The starting design is a 124-residue nanobody directed at an IDEAL domain-containing protein from Bacillales.

Target sequence: MYDYVSVYSDQHYSKKIRTEVIEAFFVETLHFERTSRLKFSKMICGELVTAKGISANQNGNYAFDTLDDVKEINLIEIDIPQASTGQMEDEIEEIVYAIAKEFSWIVDLRE

Starting nanobody: QVQLVESGGGLVQTGDSLRLSCAASGRSLRLLAMGWFRQAPGKERELVAAINWYLGDTYYADFAKGRFTISRDNAKNMLYLRMSSLKPEDTAVYYCAARNISGLSPDAEEYDYWGQGTQVTVSS

Co-folded model of the target and the binder:
């Protein structure tokens, strides 16, 4: 059971994708609602699932104090409700798979 | 959780071919990296080959290149290792392993799930 899932560019976080590309993909392909810049939500199986795009350093760490000007990202975090069902987990897997395959990114399922 | 069960090991002669199978069960299998490791008596586990499920990337140890092929069957959740031109030095317990990170790694410590292993013995 995951608390969240990370999807990122590569082992060294060395490649980034423009914010506009990520936002269009989440809204147009994944059918999330953009709640603010690089933040998204979607009702899945009656629960709110949220995701955010992040510009991380080479070790995967980040800070929030520069969010307004994030022009490109290399990390997406998807927050999963604690009481997720098998059906919800299947839908999250499809979303994660779509992101990872679209951008050739790495998935981290570690909790 | 993920469960891995190997099969297909046995006693063969030098020069023979053998295919090992790993049946995987559990959730999110296509988001994992998987691989085969081997361990000879008195030695540490070493990578044989690894594969990324959705990107199709593979990685082979030097001793395996040209002789061994890793592959998978998405519909059956099976991982395979086809070994050809077997030598006595290939004698080992072979393990199927999976990693909760889809990126490939040669390090056994990076793998989260392990099968019980299948013995391959290559006689001269």
């Amino acid at each position: 059971m995951y608390d969240y899932v990370s999807v990122y560019s590569d082992q060294h976080y060395s490649k980034k994708i423009r914010t506009e590309v990520i936002e269009a993909f989440f809204v147009e392909t994944l059918h999330f609602e953009r709640t603010s810049r690089l933040k998204f939500s979607k009702m899945i199986c009656g629960e709110l699932v949220t995701a955010k795009g992040i510009s991380a350093n080479q070790n995967g760490n980040y800070a929030f104090d520069t969010l307004d000007d994030v022009k490109e990202i290399n990390l997406i975090e998807i927050d999963i409700p604690q009481a997720s069902t098998g059906q919800m987990e299947d839908e999250i897997e499809e979303i994660v798979y779509a992101i990872a395959k679209e951008f050739s990114w790495i998935v981290d399922l570690r909790e | 959780q993920v469960q891995l069960v190997e099969s297909g090991g046995g006693l063969v002669q030098t020069g023979d071919s053998l295919r090992l199978s790993c049946a995987a069960s559990g959730r999110s299998l296509r988001l994992l990296a998987m691989g085969w490791f081997r361990q000879a008596p008195g030695k540490e586990r070493e990578l044989v080959a690894a594969i990324n499920w959705y990107l199709g990337d593979t990685y082979y140890a030097d001793f395996a290149k040209g002789r061994f092929t890793i592959s998978r069957d998405n519909a059956k959740n099976m991982l395979y290792l086809r070994m050809s031109s077997l030598k006595p030095e290939d004698t080992a317990v072979y393990y199927c392993a999976a990693r909760n990170i889809s990126g490939l790694s040669p390090d056994a410590e990076e793998y989260d799930y392990w099968g019980q292993g299948t013995q391959v013995t290559v006689s001269s």

Residues are numbered sequentially along each chain, without an antibody numbering scheme. All structures here are computed, and every effect on binding is a judgment from a predicted interface rather than a measurement.

The nanobody sits across a target helix and a neighboring strand. In CDR1, R27 forms a salt bridge with target E89, R30 pairs with target E93 and E94, and L31 lies between helix and strand. In CDR2, Y54 rests against target Y97 and A100, and L55 against target S104. In CDR3, N100 and S102 make backbone hydrogen bonds with target L109 and V107. This design is the first parent sequence, and each variant is compared with the parent sequence of the moment.

D112H appears detrimental to predicted binding. In CDR3, D112 forms a salt bridge with target R110, whereas histidine finds no lasting contact. Binder I101 also loses its packing against that arginine. Giving up the negative charge probably removes a useful anchor at this end of the strand.

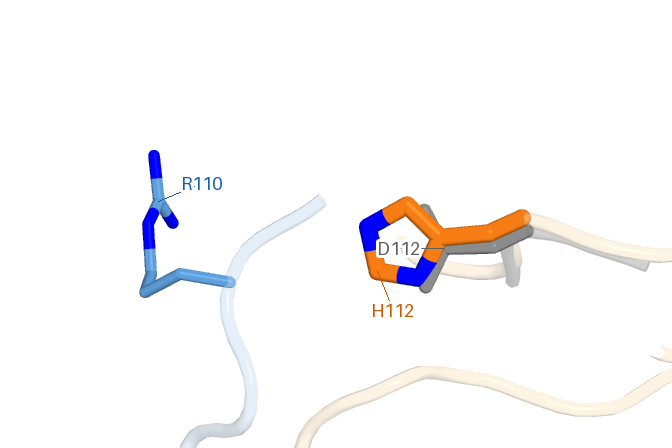
D112H beside target R110, with the old side chain in gray, the new one in orange and the target in blue. Throughout, dashed lines are the polar contacts of just the one model drawn; the description keeps to bonds found in a majority of the models.

I101L is computed to be strongly unfavorable for binding. The CDR3 isoleucine packs against target D108 and R110. Leucine keeps D108, leaves R110 and reaches target Y8 and I106. The two side chains are equal in size but branch differently, so shape may matter here, although the contacts alone do not explain so large a loss.

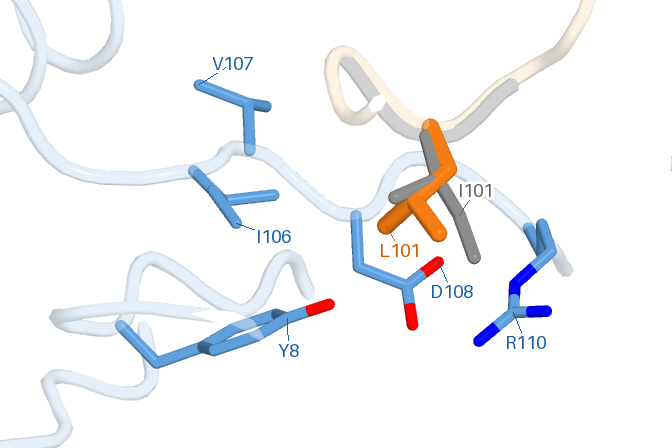
I101L with target Y8, I106, V107, D108 and R110.

Our calculations indicate that S102T strongly disfavors complex formation. S102 holds the backbone of target V107 through both its own backbone and its hydroxyl. Threonine also has a hydroxyl, yet the variant has no reliable predicted placement on the target. The added methyl group may not fit where the two backbones come so close.

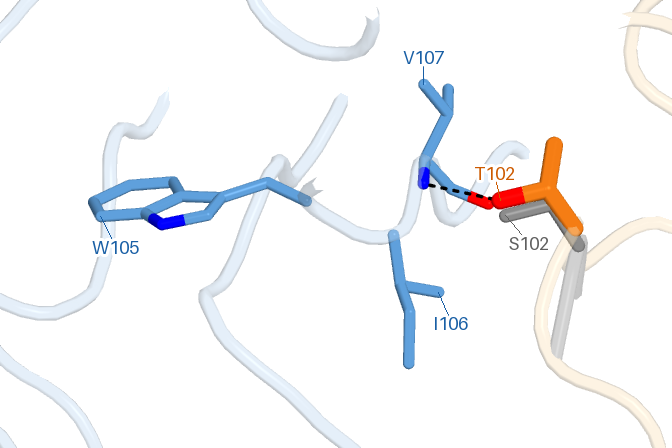
S102T with target W105, I106 and V107.

Logged R30S. Predicted affinity for the target: much worse. This CDR1 arginine bridges to target E93 and E94 and lies against target Y97. With serine, the model cannot settle on a bound arrangement. A short, neutral side chain presumably supplies neither the charge nor the packing that this acidic face of the helix accepts.

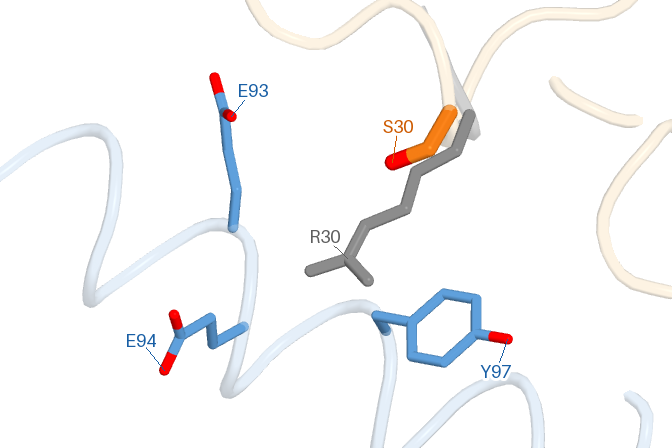
R30S with target E93, E94 and Y97.

Annotation // L31V with S102P // probably a much worse binder, by prediction. L31 touches target E93, V96, Y97, V107 and L109, while S102 bonds to target V107. The variant yields no trustworthy complex. Valine has less reach than leucine, and proline lacks both a hydroxyl and a backbone NH. Either change could be responsible, and this variant cannot separate them.

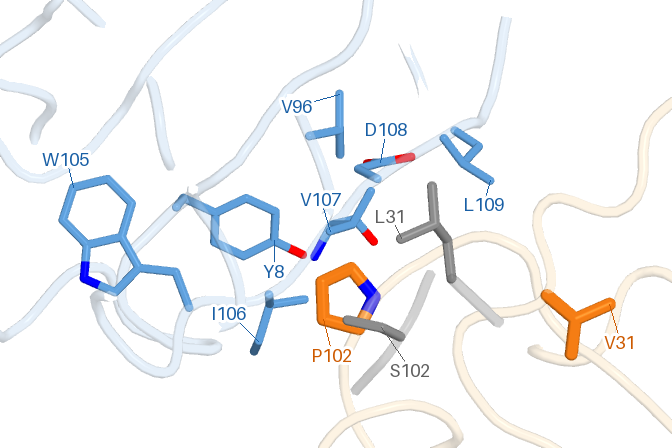
L31V and S102P laid onto the parent's pose, near target V96, V107 and L109.

Summary for S102Q: a large predicted setback. Serine's hydrogen bonds to target V107 again give way to an uncertain placement. Glutamine is polar but much longer. Taken with the threonine and proline variants, this suggests a tight site suited to a small hydroxyl side chain on an ordinary backbone.

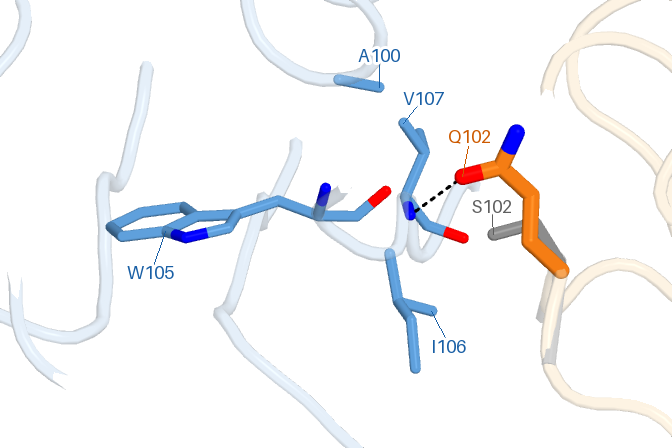
S102Q with target A100, W105, I106 and V107.

N100F with E110D appears detrimental to modelled binding. Both changes lie in CDR3. F100 retains the asparagine's backbone hydrogen bond and packing with target L109, and adds packing against target R110. Binder D110, like the glutamate before it, bonds to target R110 through its backbone. These contacts do not account for the decline, and neither change can be blamed alone.

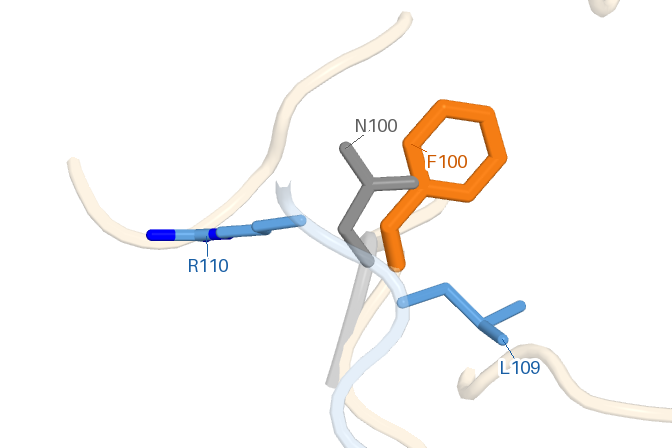
N100F with target L109 and R110.

S28N is predicted to be favorable for binding. In CDR1, S28 only grazes target E93 and L109, whereas asparagine packs against L109. The somewhat larger side chain probably fills space that serine leaves open. S28N is carried forward into the parent sequence.

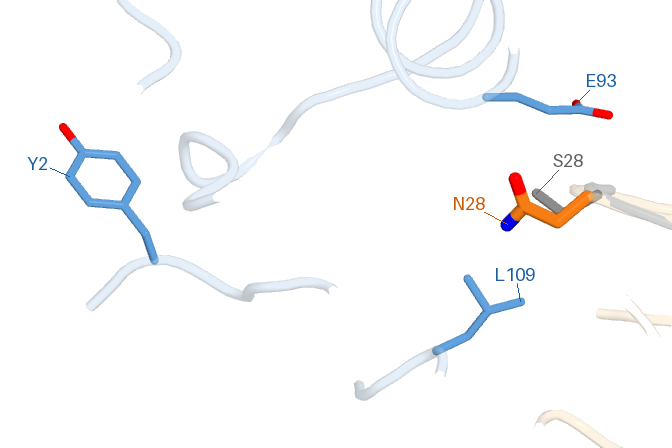
S28N with target Y2, E93 and L109.

Our calculations indicate that Y54I is about neutral toward complex formation. Isoleucine keeps this CDR2 position against target Y97 and A100 but loses the tyrosine's hydrogen bond to the backbone of target W105. It gains contact with target K101, and binder S102 now packs against target V107. The extra packing may offset the lost bond. The parent sequence keeps Y54.

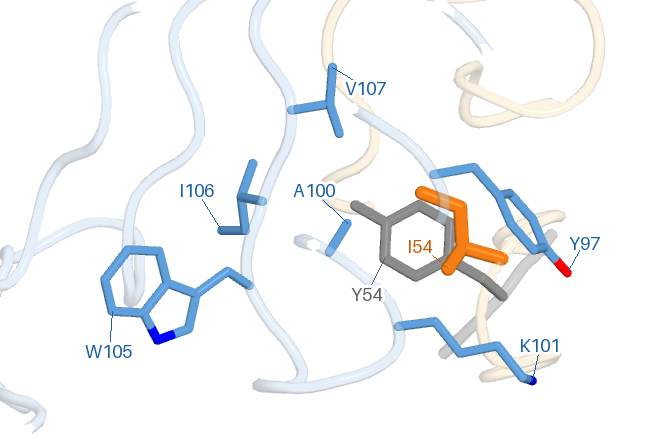
Y54I with target Y97, A100, K101 and W105.

Logged L32V. Modelled affinity for the target: sharply reduced. L32 in CDR1 makes only glancing contact with target L109, yet the valine variant has no dependable docking position. So little contact does not explain the result. Leucine may instead support the shape of the nanobody's own loops.

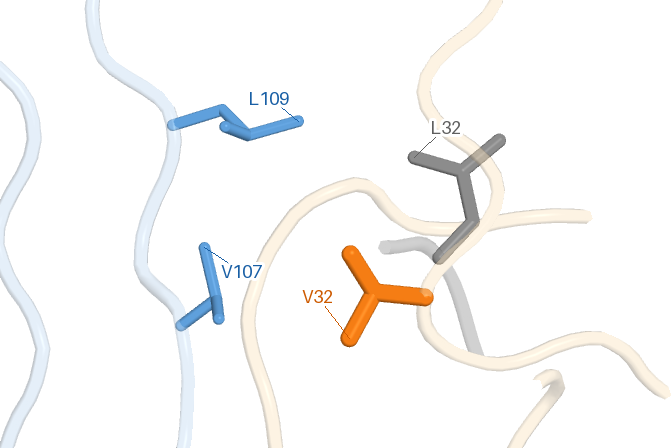
L32V laid onto the parent's pose, near target V107 and L109.

Annotation // R30I // a worse binder, as computed. Isoleucine packs against target E93 and Y97 but cannot make the arginine's salt bridges to target E93 and E94. The complex still forms in the model, unlike with serine in the earlier parent. This suggests that bulk preserves part of the position's contribution and positive charge adds to it.

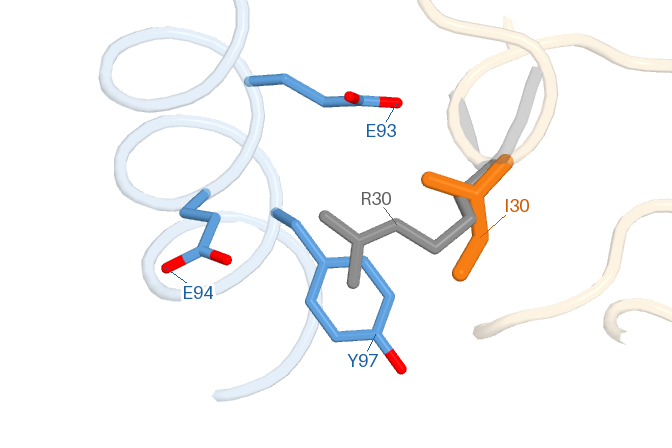
R30I with target E93, E94 and Y97.

Summary for N28W with I101S: a predicted improvement. Where N28 packs only against target L109, tryptophan spreads across target Y2, V5, I80, E89, I92, E93 and L109, and hydrogen-bonds to the backbone of E89. A broad ring suits this largely hydrophobic patch. S101 keeps the isoleucine's packing against target D108 and adds hydrogen bonds to that residue and to the backbone of target V107.

Nearby, binder N100 gains packing and a hydrogen bond with target Y2, and binder R30 packs against target E93, while binder L31 loses contact with target V107 and L109. Both changes make plausible contributions, but neither is tested alone. The pair is carried forward into the parent sequence.

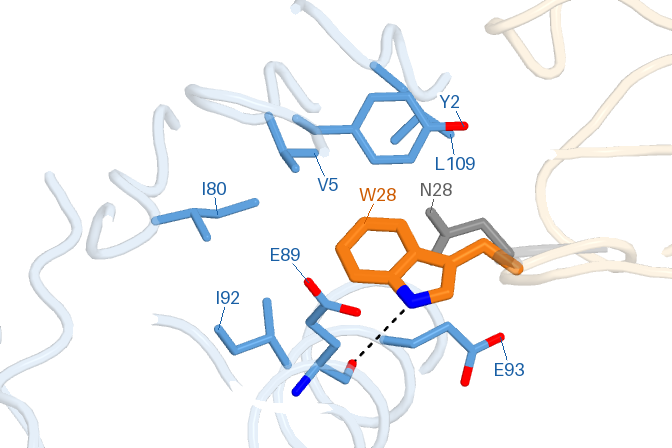
N28W with target Y2, V5, I80, E89, I92, E93 and L109.

L31I appears highly detrimental to computed binding. Leucine now rests against target E93, V96 and Y97, and with isoleucine the bound arrangement becomes uncertain. Isoleucine branches next to the backbone, as does the valine tried earlier alongside S102P. That shape may fit poorly against the helix or distort CDR1.

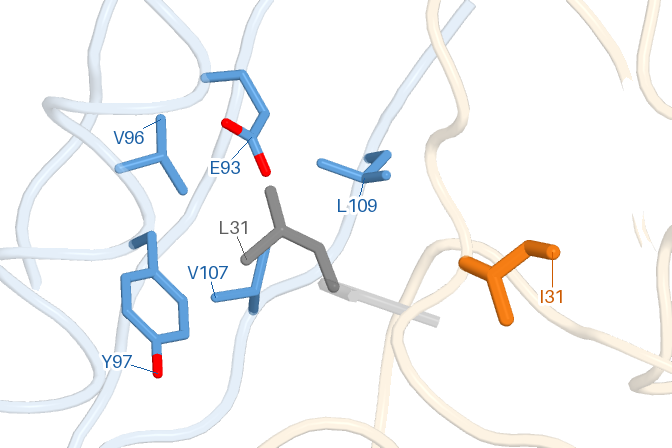
L31I laid onto the parent's pose, near target E93, V96 and Y97.

S101T is expected to be unfavorable for binding. Threonine keeps the hydrogen bond to the backbone of target V107, but loses serine's bond and packing with target D108 and leans on target R110. Binder R99 comes close to that arginine, putting like charges together. Binder W28 and N100 lose packing and a hydrogen bond, respectively, with target Y2, and binder W53 leaves target Y97. The extra methyl group seems to shift the interface, at a cost that some new packing does not repay.

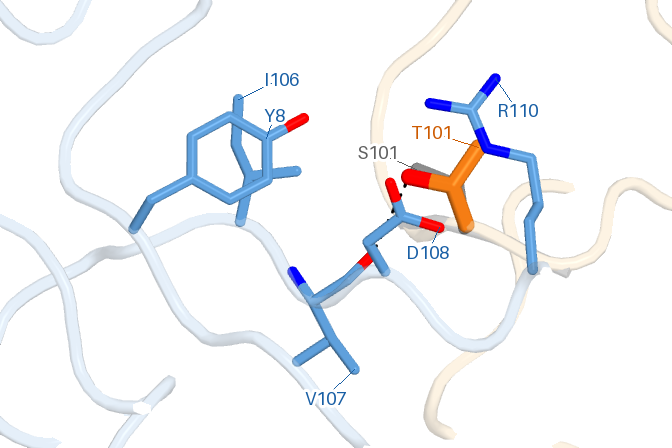
S101T with target V107, D108 and R110.

Our calculations indicate that W28Y is roughly neutral toward complex formation. Tyrosine keeps target Y2, E89, E93 and L109, and hydrogen-bonds to E89, but misses the tryptophan's contacts with target V5, I80 and I92. Small adjustments elsewhere, including binder L31 returning to target V107, may compensate. Either aromatic ring seems able to serve, and the parent sequence keeps W28.

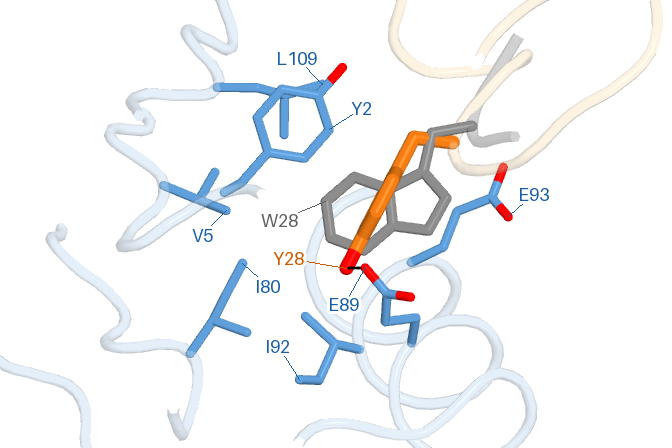
W28Y with target Y2, V5, I80, E89, I92, E93 and L109.

Logged L55S with S101V. Predicted affinity for the target: greatly worsened. In CDR2, serine gives up the leucine's packing against target S104 and finds no stable replacement. V101 packs against target D108 and R110 but has no hydroxyl for serine's hydrogen bonds. As with threonine, binder R99 approaches target R110 and binder N100 loses its bond to target Y2. This resemblance suggests a role for S101V, but the share due to L55S is unknown.

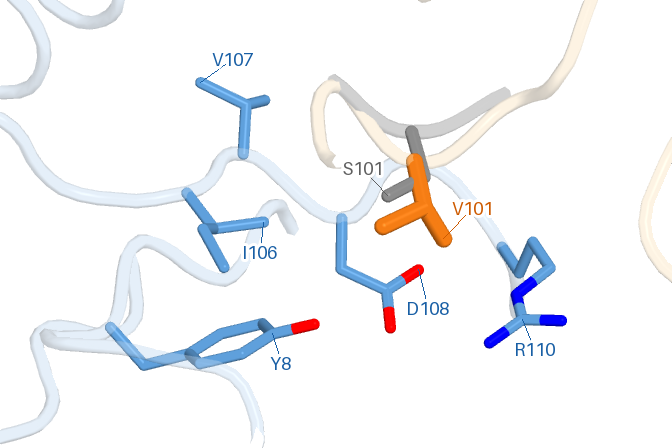
S101V with target V107, D108 and R110.

The best design overall carries S28W, reached through asparagine, and I101S. It is predicted to bind far better than the starting design, and its modelled interface is confident.

Final nanobody: QVQLVESGGGLVQTGDSLRLSCAASGRWLRLLAMGWFRQAPGKERELVAAINWYLGDTYYADFAKGRFTISRDNAKNMLYLRMSSLKPEDTAVYYCAARNSSGLSPDAEEYDYWGQGTQVTVSS

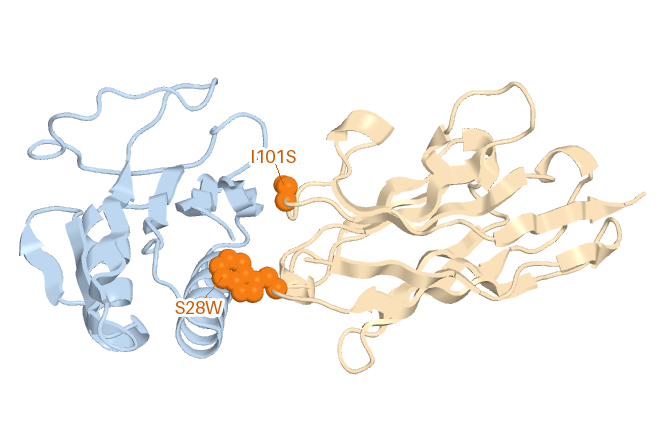
The final complex, with the target in pale blue, the nanobody in pale orange and the side chains that differ from the start as orange spheres.

Against this target, the predictions favor a binder that grips the helix and the adjacent strand together. On the helix side, they favor tryptophan or tyrosine at binder position 28, in the patch around target Y2, E89 and L109. They also favor arginine at binder position 30, facing target E93 and E94, and leucine at 31, against target V96 and Y97. Binder position 54 accepts tyrosine or isoleucine.

Along the strand, the predictions favor backbone pairing from binder positions 100 and 102, with small serines at 101 and 102 offering hydroxyls to target V107 and D108. In the starting design, they also prefer aspartate to histidine at binder position 112, opposite target R110. They disfavor enlarging either serine, removing the charge at binder position 30, and placing isoleucine at 31 or valine at 32. Even a swap between similar side chains can be costly in these models when it moves a branch point.